Substitutions in a minibinder against a Hyphomicrobiales transglycosylase

The target is a transglycosylase SLT domain-containing protein from Hyphomicrobiales, or possibly one domain of it.

Target sequence: MFKRTLLSLSMAAVILFAAQHEADAGKNIIIKQKVIEVERIIFDTAIRYGIDPKAFHRMAWIESRLNPNAFHPKSKACGLFQFIPSTARHYGLVDCFDPRLNAEAAAQLWLDNVKGLTRRLGRAPSAGELYLAHQQGIGGAAALLANPNKQAISILGRKPVVMNGGLRDMTAAQFADLWISKFKDL

Starting minibinder: MSRFNFSGSDEDLLEFIEEYHSEYVGILKELMKEKGFTPEQRKEYNEQLFEIFDELGLEDDEIDPTEEDLENVYEKFLELVEKIEKA

Folding the sequences together gives this model.
């Protein structure tokens, strides 16, 4: 009789691990092919939409570590570019765990962020600033950038700041740079 | 979206649950691919998986799931797998 414990969750992992051991070389090739496929999807999508492939790849890495099955249960962000449900609906992202559909929606969102943030800033945004808009929305990103000395929580609220690695006492500039700095080496 | 800054046992539990959910998504994706499901069909089953995990109450910071809650999620996941296989 199967026991119902936290080990039940470990049992699923053990079963997957045992199957992996039995199909050593063939499964290693399949795993590498799936990783290569995700990388190619990101690159090809960026090229089709005229987006810097290095920046687009960096955003996918930050959001999901390139895991098309990623899910954050508190925010309900899902898939390769971590769409929340409302944003997924807006871009017609029907299956957020499909890496091709997710990347296509992310490219459309990126281009909308280029347009919206350019209008708000009066200049072309950097890749890091575009990621900030991906994370916080155009309005949130623009408000952080316009009010560098205000506390980030006074602009965005506590939850968006803390959920994204910020401290309660960070200025808008400090919080924005936490994320913008991740794009400096492109 | 950025990850939480992990500094305690609650954050370790959340990370464990996220990885477990990701594994279940992977299993369902392979099953639904074999069935030739449309993106709309896949969305419906993915939403059922979301609902199963919603029972853990993780959106409420005051609720920690029990071992029994996690076992119930596993049993409902197996039911979802059977549902897909019969579709």

All structures and binding outcomes here are a model's predictions, not measurements.

The first variant changes binder Glu18 to Pro, and predicted affinity decreases sharply from that of the parent, the best design so far. Glu18 lies in the first helix, against target Pro73. With proline, the model cannot place the binder reliably, probably because proline lacks the backbone NH that a helix needs for hydrogen bonding.

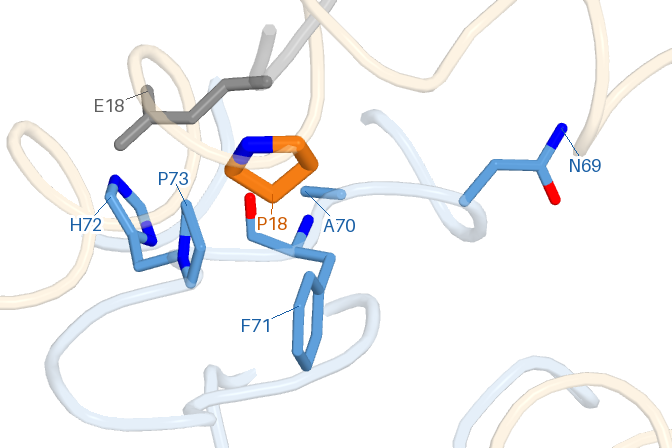
Glu18 to Pro near target Phe71 and Pro73, with the old side chain gray, the new one orange and target residues blue. Here and below, any dashes link polar atoms that lie close in one sampled model; the text follows the consensus of the predictions, so the two can differ.

His21 to Phe, also in the first helix, gives a better predicted binder and becomes the parent. Histidine rests on target Phe71, while phenylalanine, with the binder slightly repositioned or reoriented, also reaches Pro73. A nonpolar ring plausibly suits these hydrophobic partners better than a polar one.

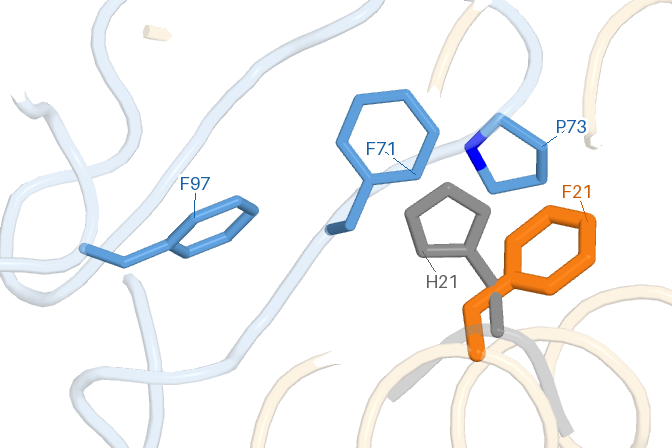
His21 to Phe with target Phe71, Pro73 and Phe97.

With Lys86 to Asn, predicted affinity is essentially unchanged, and the parent stays. Neither residue, at the end of the third helix, makes lasting contact with the target.

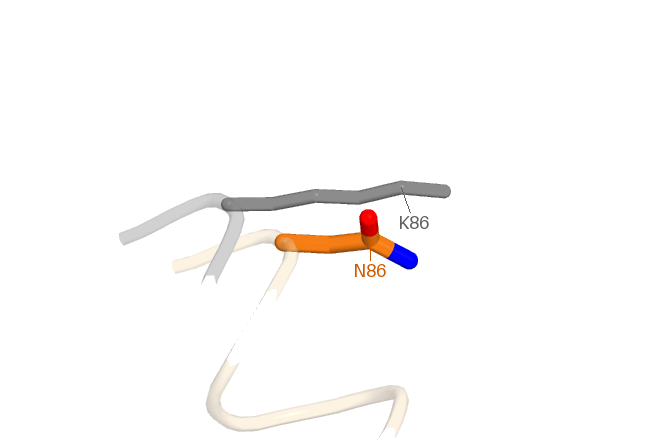
Lys86 to Asn, with no target residue close enough to show.

Asp54 to His makes the design far less likely to bind, by the model. The second-helix aspartate forms a salt bridge with target Lys76, and the variant has no dependable docked position. Histidine is bulkier and lacks the negative charge, which suggests that this pairing matters.

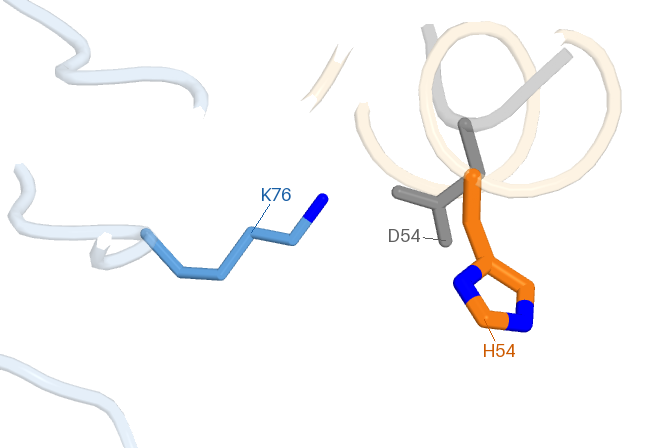
Asp54 to His beside target Lys76.

Glu11 to Ile together with Glu30 to Arg leaves predicted affinity about level, so neither is kept. Both are in the first helix, where position 11 stays clear of the target. Glu30 pairs with target Lys34, and arginine puts a like charge there instead, so this salt bridge appears dispensable.

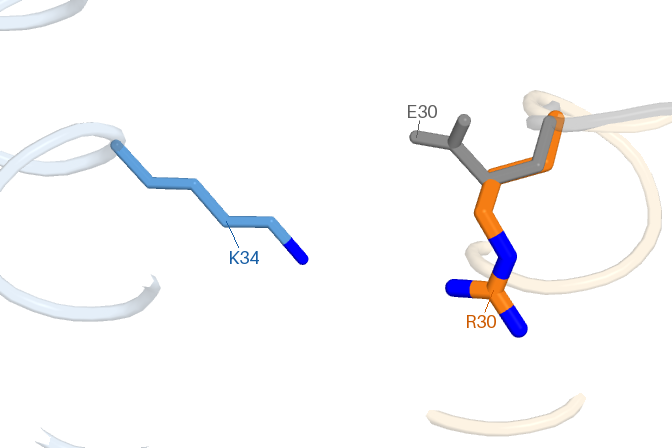
Glu30 to Arg beside target Lys34.

Changing Lys29 to Leu produces a much poorer predicted binder. From the first helix, lysine hydrogen bonds to target Asn69 and the backbone of Phe97, and also leans on Phe97. Leucine keeps only the nonpolar contact, and binder Phe21 slips off target Pro73. The amino group probably acts as an anchor that leucine cannot replace.

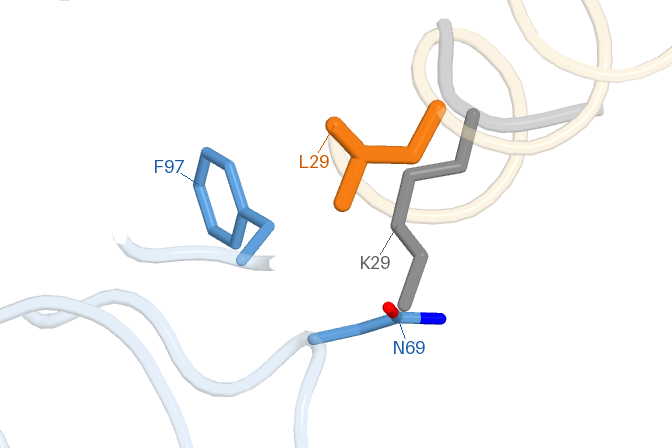
Lys29 to Leu with target Asn69 and Phe97.

For Leu13 to Lys, predicted affinity decreases steeply. This first-helix leucine only grazes target Leu7, yet the variant has no credible modelled placement. So slight a contact does not explain that, though a charge here might disturb the binder's own hydrophobic packing.

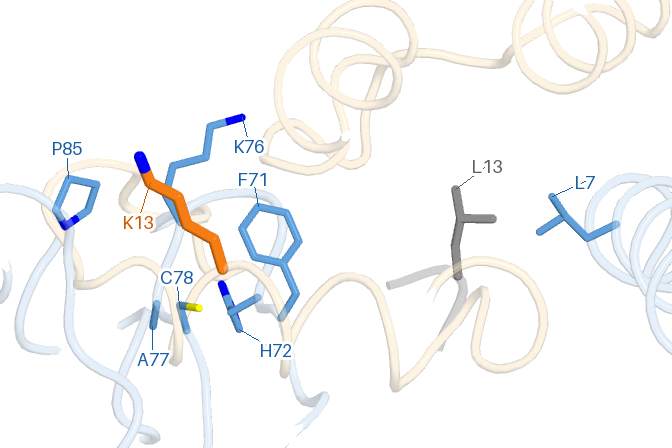
Leu13 to Lys, shown with target residues including Leu7, Phe71 and His72.

Glu71 to Asp, in the third helix, is far less likely to bind, by the model. The binder sits differently, but neither residue holds a contact with the target, so the contacts leave this result unexplained.

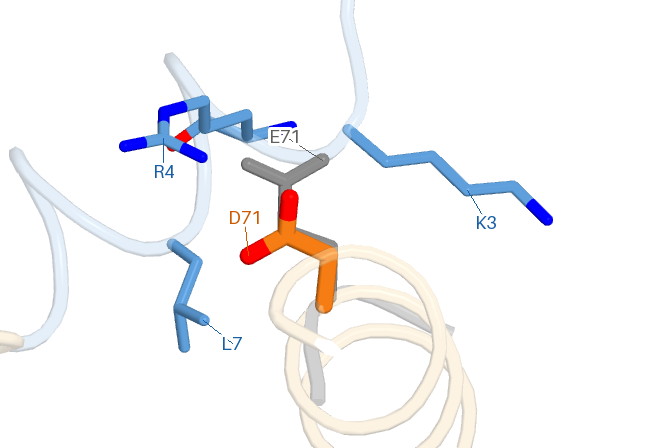
Glu71 to Asp with target Lys3, Arg4 and Leu7.

When Glu18 to Met is combined with Leu58 to Phe, predicted affinity increases, and both carry forward. Met18 keeps the contact with target Pro73 and adds His72, while loop position 58 touches Pro73 before and after. As the binder resettles, its Leu14 gains both target residues and its Glu59 loses a salt bridge to target Lys76. Fuller nonpolar coverage of this loop may be the benefit, but neither substitution can be credited alone.

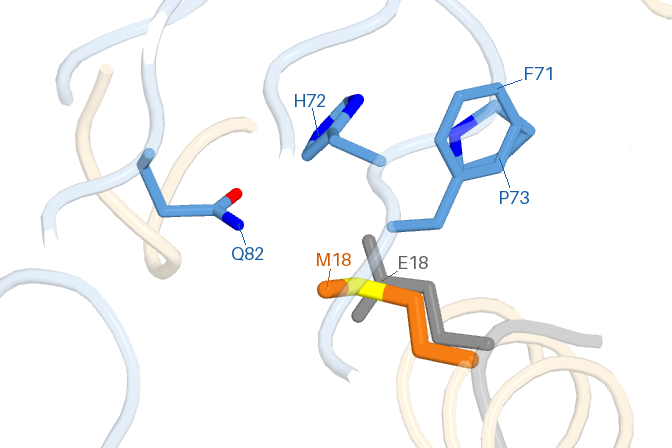
Glu18 to Met with target Phe71, His72, Pro73 and Gln82.

Met1 to Asp with Arg42 to Leu yields a far poorer predicted binder. In the parent, terminal Met1 lies against target Ile84, and second-helix Arg42 forms salt bridges with target Asp95 and Asp98. The model finds no convincing arrangement for the variant. Either a new charge at a hydrophobic contact or a nonpolar residue facing acids could be responsible.

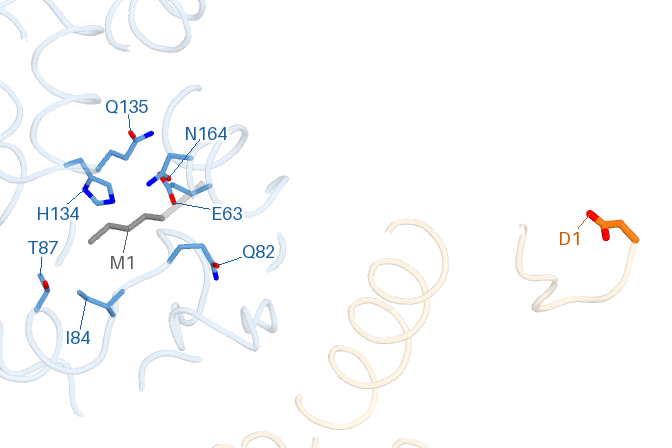
Met1 to Asp with target residues including Gln82, Ile84 and His134.

Phe50 to Tyr, in the second helix, is less likely to bind, by the model. Both rings meet target Phe71 and Phe97, although the binder moves. The partners are unchanged, so one can only infer that the added hydroxyl fits poorly on this hydrophobic patch.

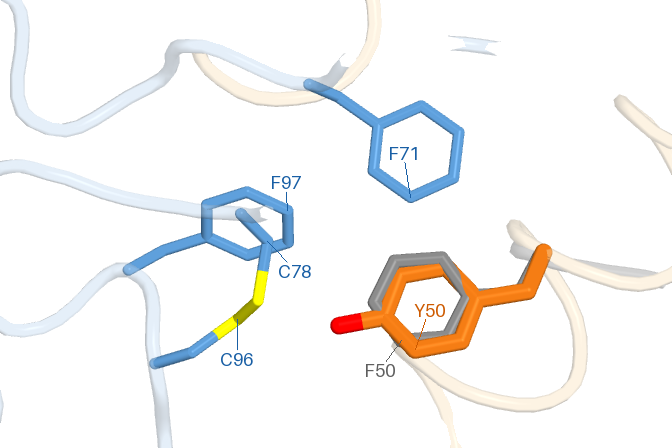
Phe50 to Tyr with target Phe71, Cys78, Cys96 and Phe97.

Pairing Tyr20 to Leu with Phe50 to Met makes a better predicted binder, which becomes the parent. Position 20, in the first helix, has no regular target partner either way, and Met50 retains target Phe71 and Phe97. Binder Phe21 trades target Pro73 for Phe97, and binder Phe53 leaves target Phe71. Binder Met1 and Phe4 gain target Gln82 and Met163, respectively. Flexible, nonpolar methionine may let the surfaces fit more closely, though Leu20 could also contribute.

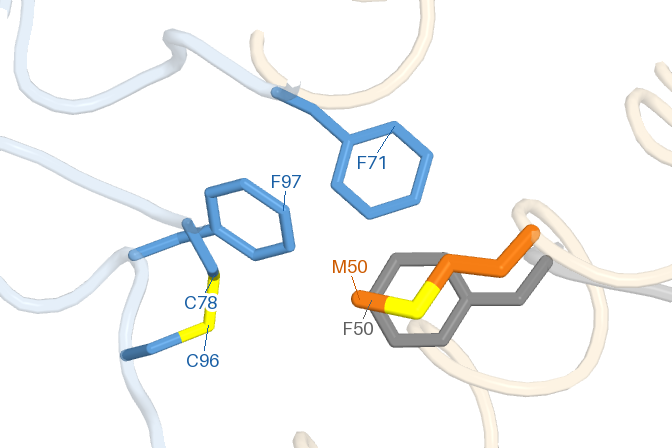
Phe50 to Met with target Phe71, Cys78, Cys96 and Phe97.

Predicted affinity decreases with Phe21 to His plus Ser22 to Ala. His21 keeps target Phe71 but loses Phe97, and Ala22 still touches target Asn69 but cannot make serine's hydrogen bond to Asn67. Binder Met1, Phe4 and Phe6 also lose contacts, while binder Glu30 regains target Lys34. The decline fits the earlier preference for phenylalanine at 21, though alanine may share the blame.

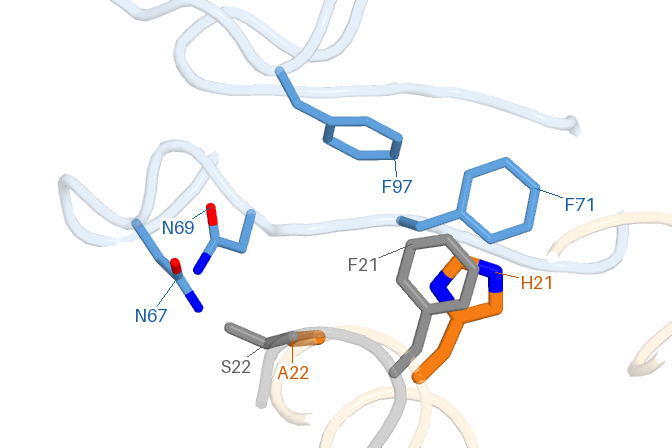
Phe21 to His and Ser22 to Ala with target Asn67, Asn69, Phe71 and Phe97.

Met1 to Val with Ser2 to Leu is about as likely to bind as the parent, by the model, and is not kept. Met1 nestles among target Phe81, Gln82, Phe83 and His134, whereas valine merely brushes Met163 and Asn164. Ser2 skims target Gln135, while Leu2 settles against Met163, and binder Phe6 leaves target Lys74. This terminal loop seems able to exchange one set of contacts for another.

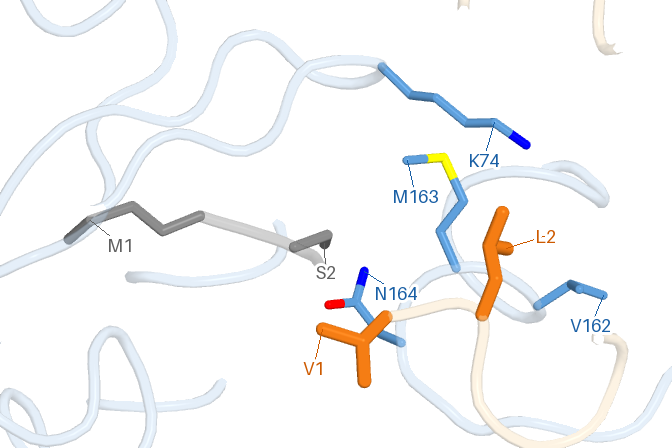
Met1 to Val and Ser2 to Leu with target Lys74, Val162, Met163 and Asn164.

Phe16 to Glu and Arg42 to Asn together make little difference to predicted affinity, so the parent stands. Glu16, in the first helix, picks up target Leu6, which phenylalanine does not hold. Asn42 replaces the salt bridges to target Asp95 and Asp98 with a hydrogen bond to Asp95. Binder Glu30 again finds target Lys34, while binder Phe4 and Phe6 lose contacts. A neutral polar residue may suffice at 42, unless the gains mask a cost.

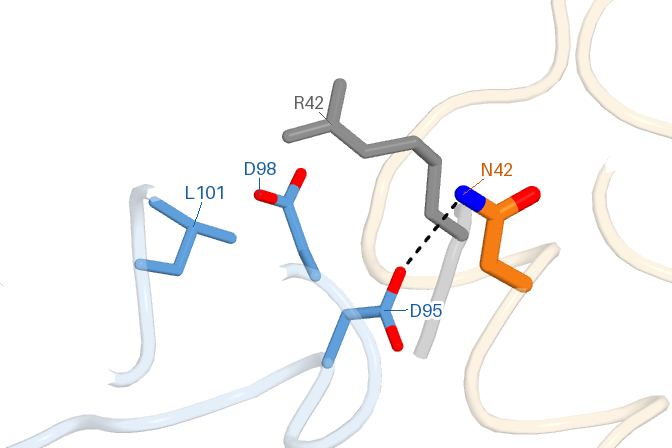
Arg42 to Asn with target Asp95, Asp98 and Leu101.

Ile27 to Thr plus Asp60 to Gly is a comparable predicted binder and is set aside. Position 27, in the first helix, stays off the target. Loop residue Asp60 hardly reaches target Lys74, while Gly60 hydrogen bonds to it through the backbone. Binder Met1 loses target Gln82, which may offset any gain.

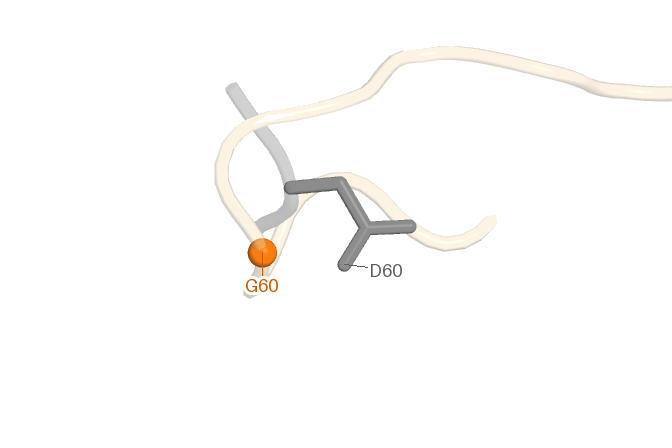
Asp60 to Gly, with no target residue close enough to show.

With Phe4 to Leu and Ser22 to Ala, predicted affinity holds steady, and the parent remains. Leu4 gives up the contacts with target Met163 and Asn164, and binder Met1 loses target Gln82. Ala22 again keeps target Asn69 but forfeits the hydrogen bond to Asn67. That bond looks optional, pointing to His21 as the likelier cause of the earlier decline.

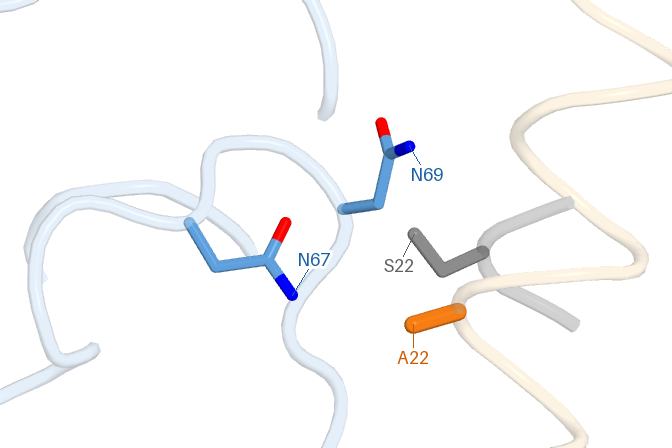
Ser22 to Ala with target Asn67 and Asn69.

Phe58 to Leu with Tyr74 to Asn is no more or less likely to bind, by the model, and is not adopted. Either residue at 58 rests on target Pro73, and third-helix position 74 has no persistent target contact. This hints that Met18 supplied most of the earlier gain shared with Phe58.

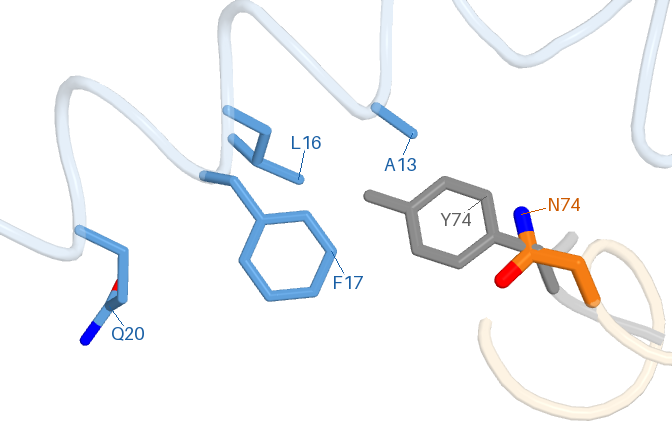
Tyr74 to Asn with target Ala13, Leu16, Phe17 and Gln20.

The best design overall carries Glu18 to Met, Tyr20 to Leu, His21 to Phe, Phe50 to Met and Leu58 to Phe. It is a far better predicted binder than the start, with a confidently modelled interface.

Final sequence: MSRFNFSGSDEDLLEFIMELFSEYVGILKELMKEKGFTPEQRKEYNEQLMEIFDELGFEDDEIDPTEEDLENVYEKFLELVEKIEKA

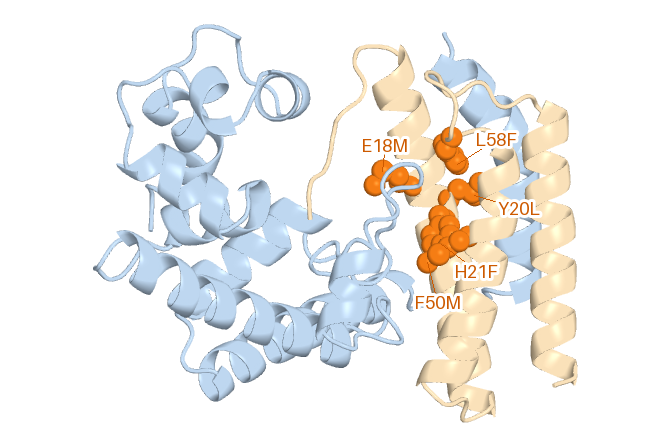
The final complex, with the target pale blue, the binder pale orange and the substituted side chains as orange spheres.

The predictions favor nonpolar coverage of the target loops bearing Phe71, His72, Pro73 and Phe97. On the binder, that means phenylalanine at 21, methionine at 18 and 50 (each adopted alongside another substitution), and leucine or phenylalanine at 58, supported by Leu14 and Val25. Around this patch they favor Lys29 for hydrogen bonds to target Asn69 and the Phe97 backbone, Asp54 opposite target Lys76, and apparently a charged or polar donor at 42 facing target Asp95. The binder's Ser22, Glu30 and N-terminal contacts look more negotiable.

By the model, the things to avoid are proline at 18, histidine at 21 or 54, tyrosine at 50, leucine at 29, and Asp1 combined with Leu42. The predictions also favor leaving binder Leu13 and Glu71 in place, even though they make little or no direct contact with the target.